The target is a restriction alleviation protein of the Lar family from Eubacteriales, or possibly one domain of it. Its binding site consists largely of strands and loops, and the binder is a 92-residue miniprotein. All structures and all effects of mutation described here are computed, not measured.

Target sequence: MTKLKTCPFCGRTAHLYHTTDNHHAPFIQCDGAIQFNGTPSCYAQTRPWTYKTDEECIEAWNRRVEVKE

Starting binder: SGPYTEYIDAYLDSYREAIREVIRFLREEKGYTVLSVRQVGEEPPAMFVLELEDKNGRRLYVLVNIYPDDDDVDDKGRPKFKFLIVLPPEDQ

Predicted structure:
Amino acid sequence: MTKLKTCPFCGRTAHLYHTTDNHHAPFIQCDGAIQFNGTPSCYAQTRPWTYKTDEECIEAWNRRVEVKE
Amino acid sequence: SGPYTEYIDAYLDSYREAIREVIRFLREEKGYTVLSVRQVGEEPPAMFVLELEDKNGRRLYVLVNIYPDDDDVDDKGRPKFKFLIVLPPEDQ
């Protein structure tokens, strides 16, 4: 099982979820979207109902653009 | 025991009614107080950050995704709005 990279925007961990409708579609959301003691600081997520398998979703979350100078 | 996904759908006339329905769900079915609502995304999904207070008085923020499905309409022409929320585990 491929490991989730940290969020590319804030560096927090993230979790894989599934929609609870009849599609059970995977999506990943940055842990910064739920905050107990401050303002929310990150809304990064894969788009729900876009990927059919967990692996496809994980690969999309982990994709990082390489920037050269 | 970890964060979990809630999904609600309803046939509604507008985003205004959709956010009102999410607030009702959180208040009436989950026992939260909703302190504020702020839109943080305008493209589908429309994304809102809600400031909540749980039944133990803890303050928290959650992200609500709202997706209108214009291809799924009721007999009055109202589209199905789909709500997707990740909530923290319920306090034991």

The site offers the aromatic side chains of Tyr17, Phe27, Phe36, Tyr43 and Trp49, together with Ile34 and polar residues such as Gln45 and Arg47. The binder meets it mainly with its strands, and the backbone of binder Tyr61 hydrogen-bonds to that of target Gln35. Each trial modifies the best design so far, called the reference, and is compared with it.

The first trial, p.Pro44Asp, leaves predicted binding about the same. In a binder loop, Pro44 hydrogen-bonds through its backbone to target Arg47, whereas aspartate forms a salt bridge with that residue. The new charge pair may simply replace one polar interaction with another of similar value. The reference is unchanged.

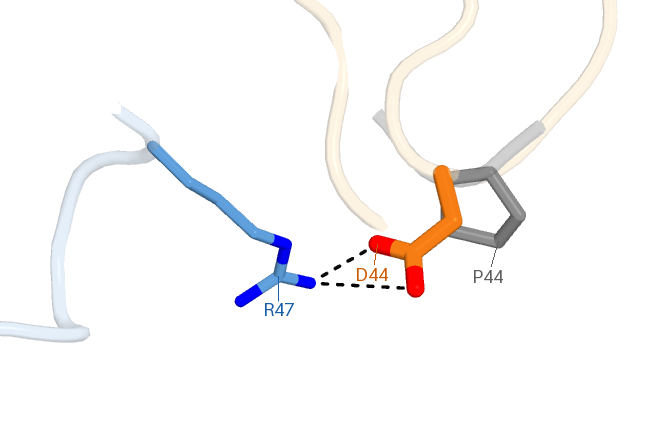
The p.Pro44Asp site near target Arg47, with the old side chain in gray, the new one in orange and target residues in blue. Each close-up shows one of several predicted models, with close polar atoms joined by dashes; the text counts only contacts that most of the models share.

Together, p.Thr5Val and p.Tyr67Lys are predicted to improve binding. On the binder's first strand, Thr5 lies against target Phe27, while the similarly shaped but nonpolar valine meets Tyr17. On the fourth strand, Lys67 keeps the contact that tyrosine makes with target Trp49, a ring well suited to lysine's long, positively charged side chain. Binder Pro45 and Asn65 gain contacts with target Trp49 and Pro48, respectively, while binder Pro3, Tyr7 and Pro44 each lose an interaction. Neither mutation can be credited alone, and both enter the reference.

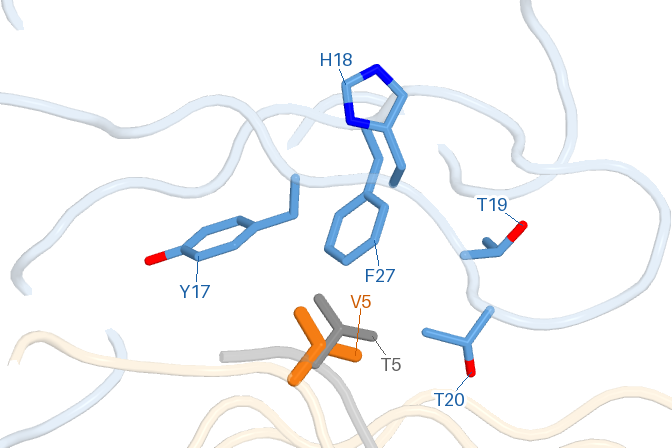
The p.Thr5Val site with target Tyr17, His18, Thr19, Thr20 and Phe27.

The pair p.Ile23Val and p.Tyr61Thr is also predicted to improve binding. Position 23, in the binder's first helix, has no lasting target contact in either form. On the fourth strand, Thr61 preserves the backbone pairing with target Gln35 and trades tyrosine's contact with Gly38 for a hydrogen bond to Ser41. A short hydroxyl-bearing side chain plausibly suits this polar loop, although its effect is not isolated. Binder Pro3 also regains target Tyr17, and Val5 reaches Thr20. Both mutations are carried forward.

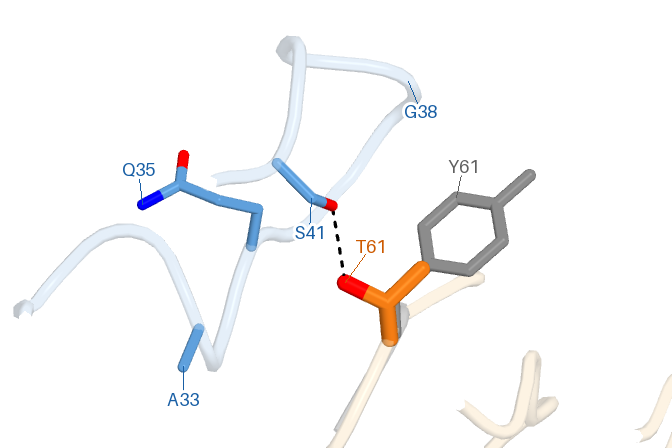
The p.Tyr61Thr site with target Ala33, Gln35, Gly38 and Ser41.

Combining p.Leu84Met with p.Leu87Trp is predicted to impair binding severely. Both lie on the binder's fifth strand, where Leu84 nestles among target Thr19, Phe27, Pro48 and Trp49, and Leu87 only grazes Ile34. The variant cannot be placed reliably on the target. Loss of leucine's branched shape or the bulk of tryptophan could be responsible, and neither mutation is kept.

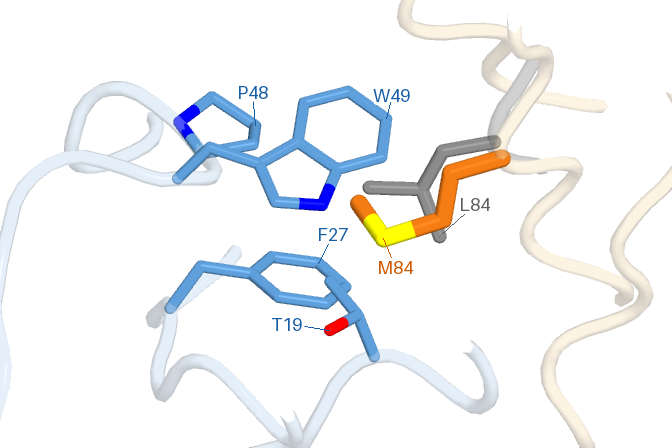
The p.Leu84Met site, overlaid on the reference pose, with target Thr19, Phe27, Pro48 and Trp49.

With p.Val62Ile and p.Leu63Trp, on the binder's fourth strand, predicted binding falls sharply. Val62 just brushes target Ala33, whereas isoleucine rests on Ile34. Tryptophan keeps the contacts of Leu63 with target Ala33 and Gln45 and extends to Gln29, Tyr43 and Ala44. Meanwhile, binder Val5 loses target Thr20 and Val86 loses Ile34. The added bulk may pry other parts of the interface apart, so the reference stands.

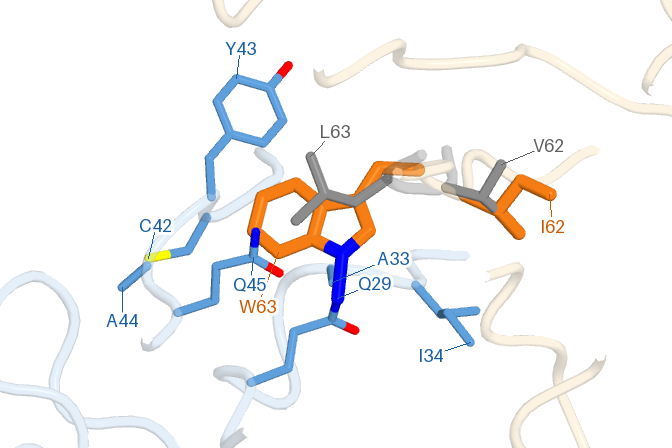
The p.Leu63Trp and p.Val62Ile sites with target Gln29, Ala33, Ile34, Tyr43 and Gln45.

On its own, p.Val86Phe is predicted to impair binding. Val86, on the binder's fifth strand, fits against target Tyr17, Phe27 and Ile34. Phenylalanine retains these partners and adds Gln29, but binder Val5 again separates from target Thr20. The ring is probably too large for a space that valine already fills, and valine stays.

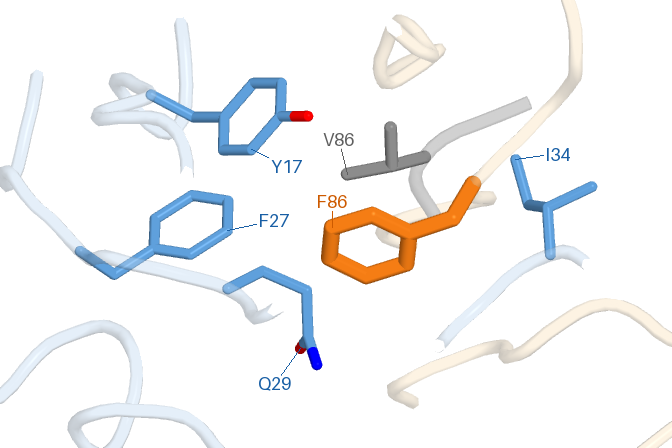
The p.Val86Phe site with target Tyr17, Phe27, Gln29 and Ile34.

The trial of p.Leu84Phe with p.Val86Leu is predicted to impair binding greatly. In the reference, these fifth-strand side chains share target Phe27, with Leu84 also reaching Trp49 and Val86 reaching Tyr17. Once both are enlarged, no dependable binding arrangement emerges. Crowding around Phe27 is a reasonable inference, and the pair is discarded.

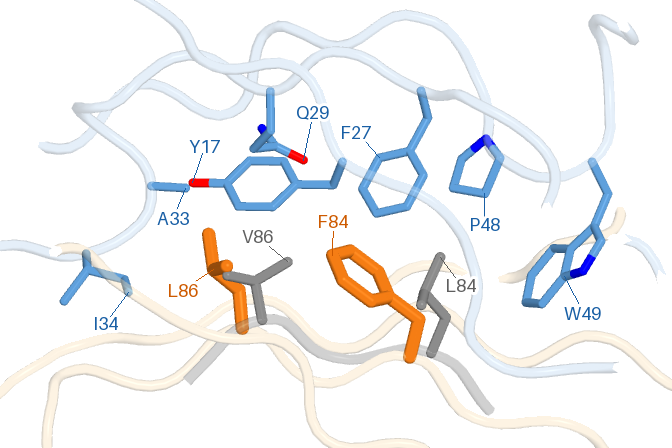
The p.Leu84Phe and p.Val86Leu sites with target Tyr17, Phe27, Ile34, Pro48 and Trp49.

Pairing p.Arg38Lys with p.Leu84Phe is predicted to impair binding. Arg38, on the binder's second strand, hydrogen-bonds to target Tyr43, a link that the shorter lysine does not sustain. Phe84 still touches target Thr19 and Trp49 but gives up Phe27 and Pro48, suggesting that a flat ring fits this hollow less well than leucine. Binder Val5 also loses target Thr20. Either mutation could account for the decline, and neither is retained.

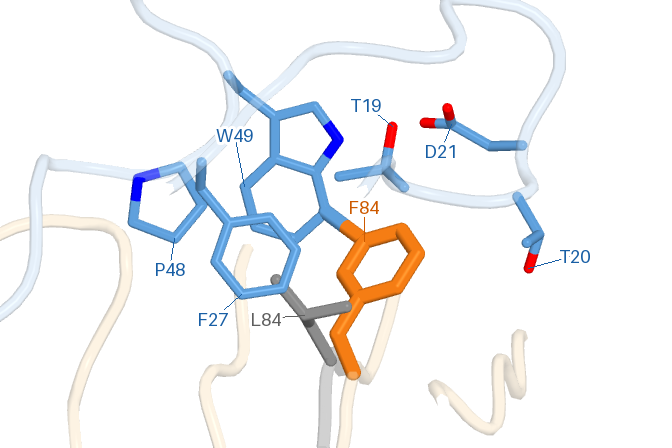
The p.Leu84Phe site with target Thr19, Phe27, Pro48 and Trp49.

The single mutation p.Leu60Thr is predicted to impair binding. Both side chains at this fourth-strand position touch target Phe36, and binder Thr61 even gains a hydrogen bond to the backbone of target Ala33. Threonine, however, offers the ring a smaller and partly polar surface, which may outweigh that gain. Leucine remains.

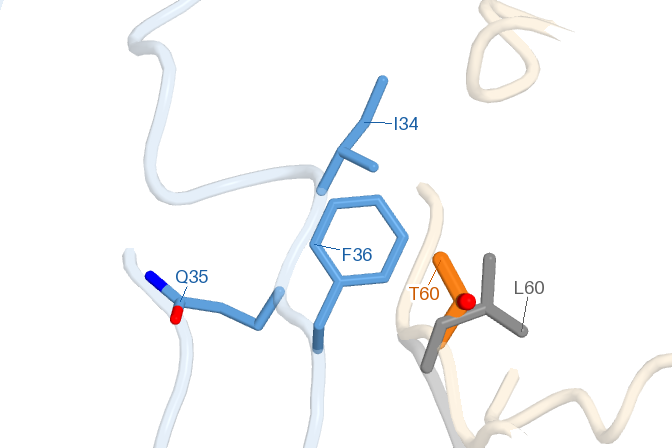
The p.Leu60Thr site with target Ile34, Gln35 and Phe36.

Introducing p.Arg58Lys and p.Leu60Val makes little difference to predicted binding. In the reference, both fourth-strand residues lean on target Phe36. Valine maintains the contact, lysine does not, and binder Pro3 loses target Tyr17. Because valine is about the size of threonine, the comparison suggests that polarity matters more than size at position 60, though the accompanying mutation leaves some doubt. The reference is unchanged.

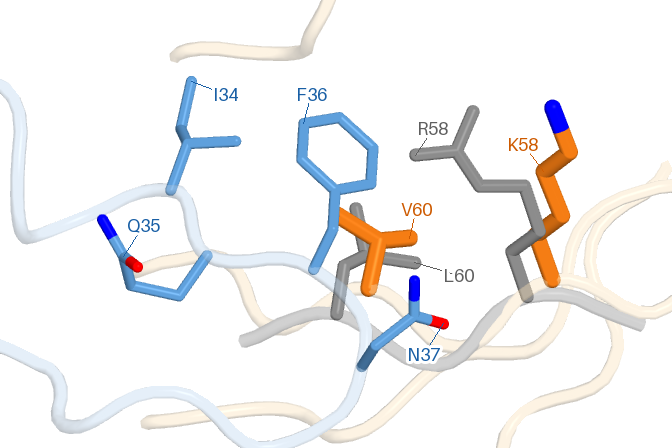
The p.Leu60Val and p.Arg58Lys sites with target Ile34, Gln35, Phe36 and Asn37.

Near the binder's amino terminus, p.Gly2Leu is predicted to improve binding. Neither residue holds a persistent target contact in this trial, so the contacts do not explain the gain. Replacing glycine might restrain the loop leading to binder Pro3 and Val5. Leu2 joins the reference.

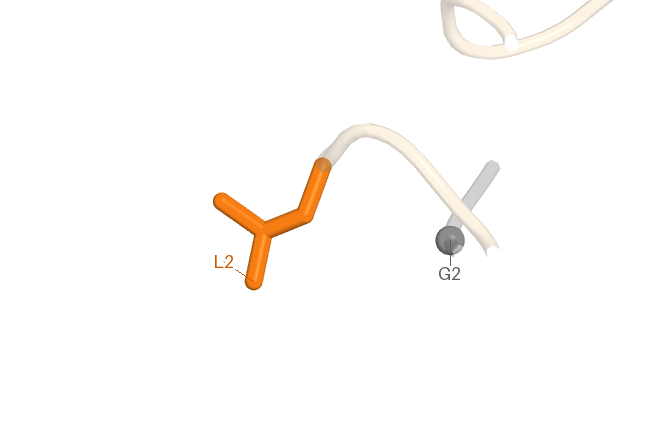
The p.Gly2Leu site, with the previous binder overlaid on the new pose and no target residue near enough to draw.

On the binder's second strand, p.Gly41Met is predicted to impair binding. Neither glycine nor methionine engages the target consistently, yet binder Tyr7 loses a contact with target Trp49. The effect appears indirect, perhaps through a change in the shape of the sheet. Glycine is retained.

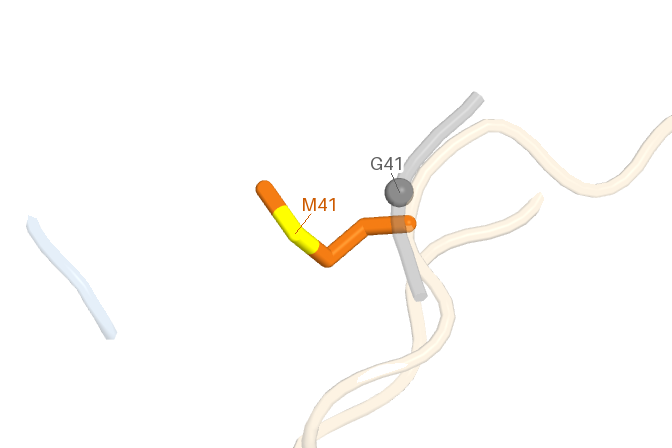
The p.Gly41Met site, with no target residue near enough to draw.

Tried again, now in the presence of binder Leu2, p.Leu60Thr is predicted to impair binding severely. Where leucine rests on target Phe36, the threonine variant yields no trustworthy placement at all. The repeated decline supports a preference for a nonpolar side chain here, although the contacts do not explain its greater size. The mutation is again set aside.

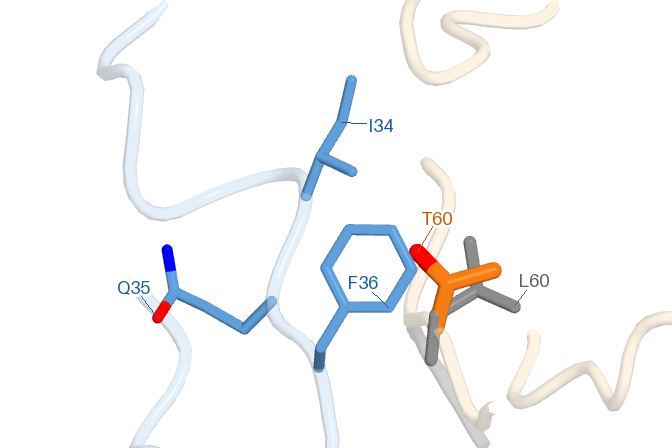
The p.Leu60Thr site, overlaid on the reference pose, with target Ile34, Gln35 and Phe36.

For p.Val5Ala with p.Thr61Tyr, the prediction is a large impairment of binding. Binder Val5 spans target Tyr17, Thr20 and Phe27, whereas alanine reaches only Tyr17. Restoring tyrosine at binder position 61 keeps the backbone pairing with target Gln35 but removes the hydrogen bond to Ser41. Binder Pro3 also loses target Ile34, and Met47 loses Gln45. Both mutated positions give something up, so the cost cannot be divided between them. The reference stands.

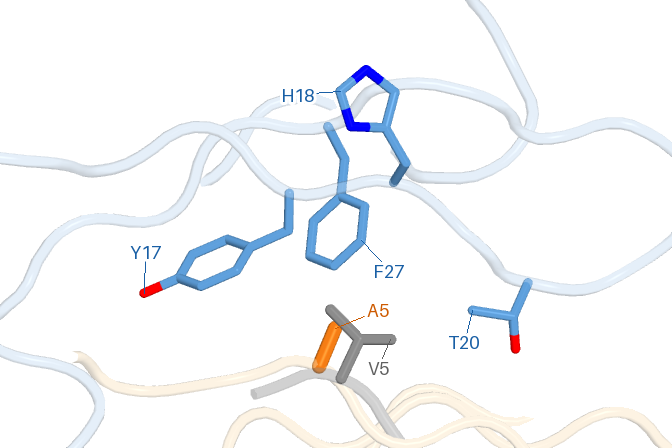
The p.Val5Ala site with target Tyr17, His18, Thr20 and Phe27.

The combination of p.Pro45Ala and p.Arg58Gly is predicted to impair binding markedly. The ring of Pro45, in a binder loop, lies against target Arg47, Pro48 and Trp49, while Arg58 on the fourth strand covers Phe36. Neither replacement maintains contact. Besides removing surface, both may loosen the backbone, and neither is adopted.

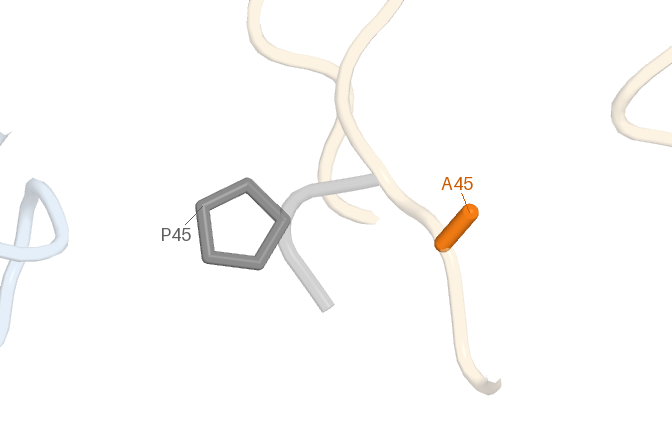
The p.Pro45Ala site, with the reference overlaid on the new pose and no target residue near enough to draw.

Predicted binding improves with p.Val22Leu and p.Phe83Met. These positions, in the binder's first helix and fifth strand, have no sustained target contact before or after. Elsewhere, binder Val62 gains target Ile34, Leu63 gains Gln29, and Lys82 forms a hydrogen bond to Asn22. Repacking within the binder may adjust how its sheet meets the target. Both mutations pass into the reference.

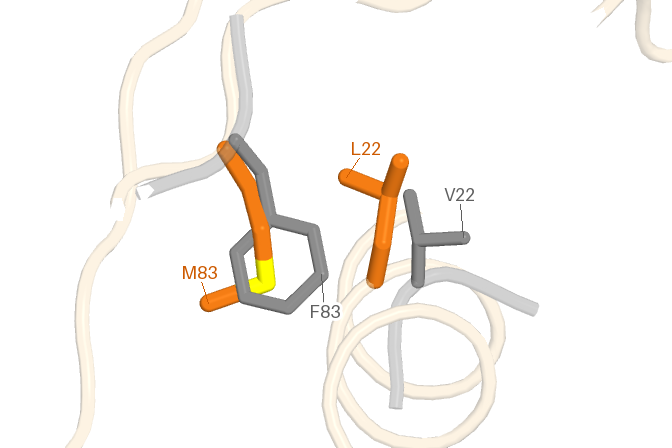
The p.Val22Leu and p.Phe83Met sites, with no target residue near enough to draw.

Joining p.Val5Ala to p.Lys67Tyr is predicted to impair binding heavily. Binder Val5 bridges target Tyr17, Thr20 and Phe27, and Lys67 lies on Trp49, but the variant has no well-defined position on the target. Alanine again figures in a steep decline, consistent with its being too small, though it is never tested alone. Valine and lysine remain.

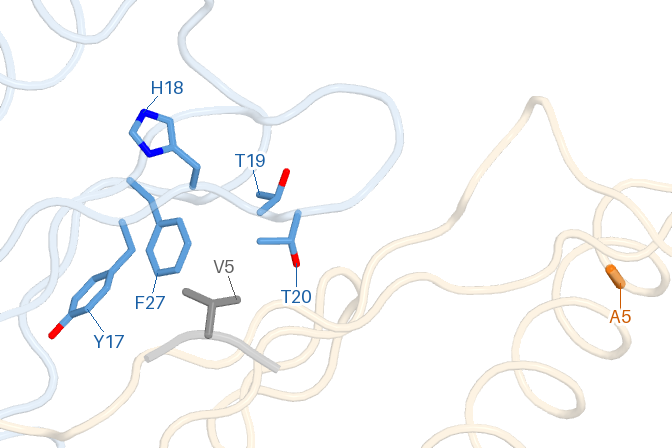
The p.Val5Ala site, overlaid on the reference pose, with target Tyr17, Thr19, Thr20 and Phe27.

By itself, p.Val5His is predicted to impair binding severely. On the binder's first strand, histidine hydrogen-bonds to the backbone of target His18 and touches Thr19 and Thr20, but abandons valine's aromatic partners, Tyr17 and Phe27. Binder Pro3, Lys82 and Val86 also lose target Tyr17, Asn22 and Ile34, respectively. A new hydrogen bond seems poor compensation for this disruption, and valine is kept.

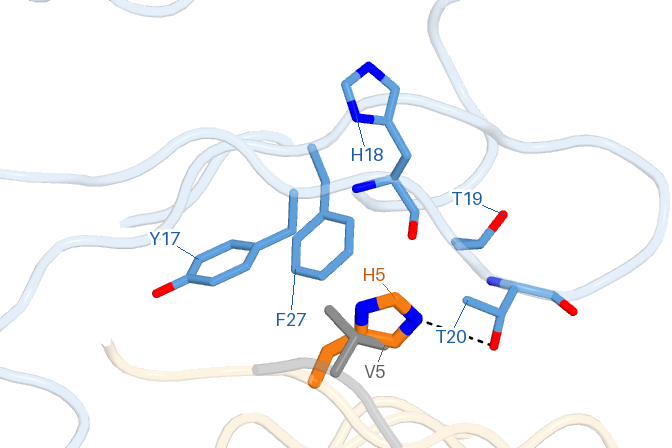
The p.Val5His site with target Tyr17, His18, Thr19, Thr20 and Phe27.

The mutations p.Met47Gln and p.Pro88Thr are together predicted to impair binding greatly. Met47, on the binder's third strand, contacts target Gln45, and Pro88, in a loop, rests against Ile34 and Phe36. With both made polar, no credible arrangement of the complex is found. Lost nonpolar surface or lost proline rigidity could contribute, and neither mutation is carried forward.

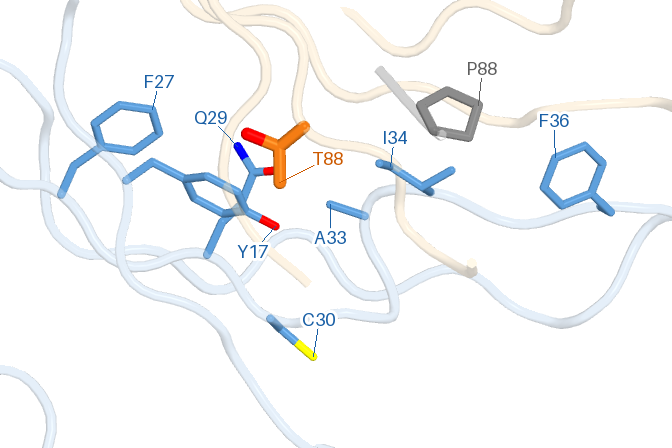
The p.Pro88Thr site, overlaid on the reference pose, with target Tyr17, Phe27, Ile34 and Phe36.

The best design overall carries p.Gly2Leu, p.Thr5Val, p.Val22Leu, p.Ile23Val, p.Tyr61Thr, p.Tyr67Lys and p.Phe83Met. It is predicted to bind far better than the starting design, and its interface is modelled with confidence. In this complex, binder Leu2 touches target His15, while binder Glu43 and Lys82 form salt bridges with target Arg47 and Asp21, respectively.

Final binder: SLPYVEYIDAYLDSYREAIRELVRFLREEKGYTVLSVRQVGEEPPAMFVLELEDKNGRRLTVLVNIKPDDDDVDDKGRPKFKMLIVLPPEDQ

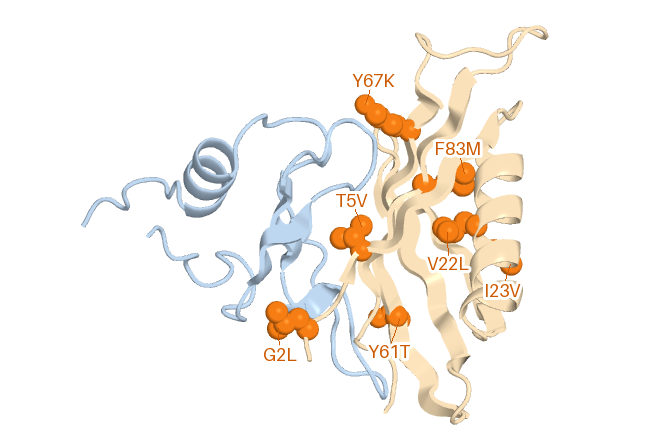
The whole final complex, with the target in pale blue, the binder in pale orange and side chains that differ from the start as orange spheres.

The predictions favor a binder that presents compact nonpolar side chains to this target's aromatic surface. Valines at binder positions 5 and 86 suit target Tyr17 and Phe27, Leu84 fits between Phe27 and Trp49, and position 60 needs a nonpolar side chain against Phe36. Evidence from paired mutations also supports keeping binder Leu63 by target Ala33, Pro45 and Lys67 on Trp49, and Pro88 by Ile34 and Phe36. Among polar interactions, the favored design preserves the backbone pairing with target Gln35 and the hydrogen bonds from binder Thr61 to Ser41 and from Arg38 to Tyr43. Leucine at binder position 2, glycine at 41 and the Leu22 and Met83 pair are favored for reasons that appear indirect. The predictions argue against bulky rings at binder positions 63, 84 and 86, threonine at 60, and histidine or probably alanine at 5, even where the replacement brings new contacts.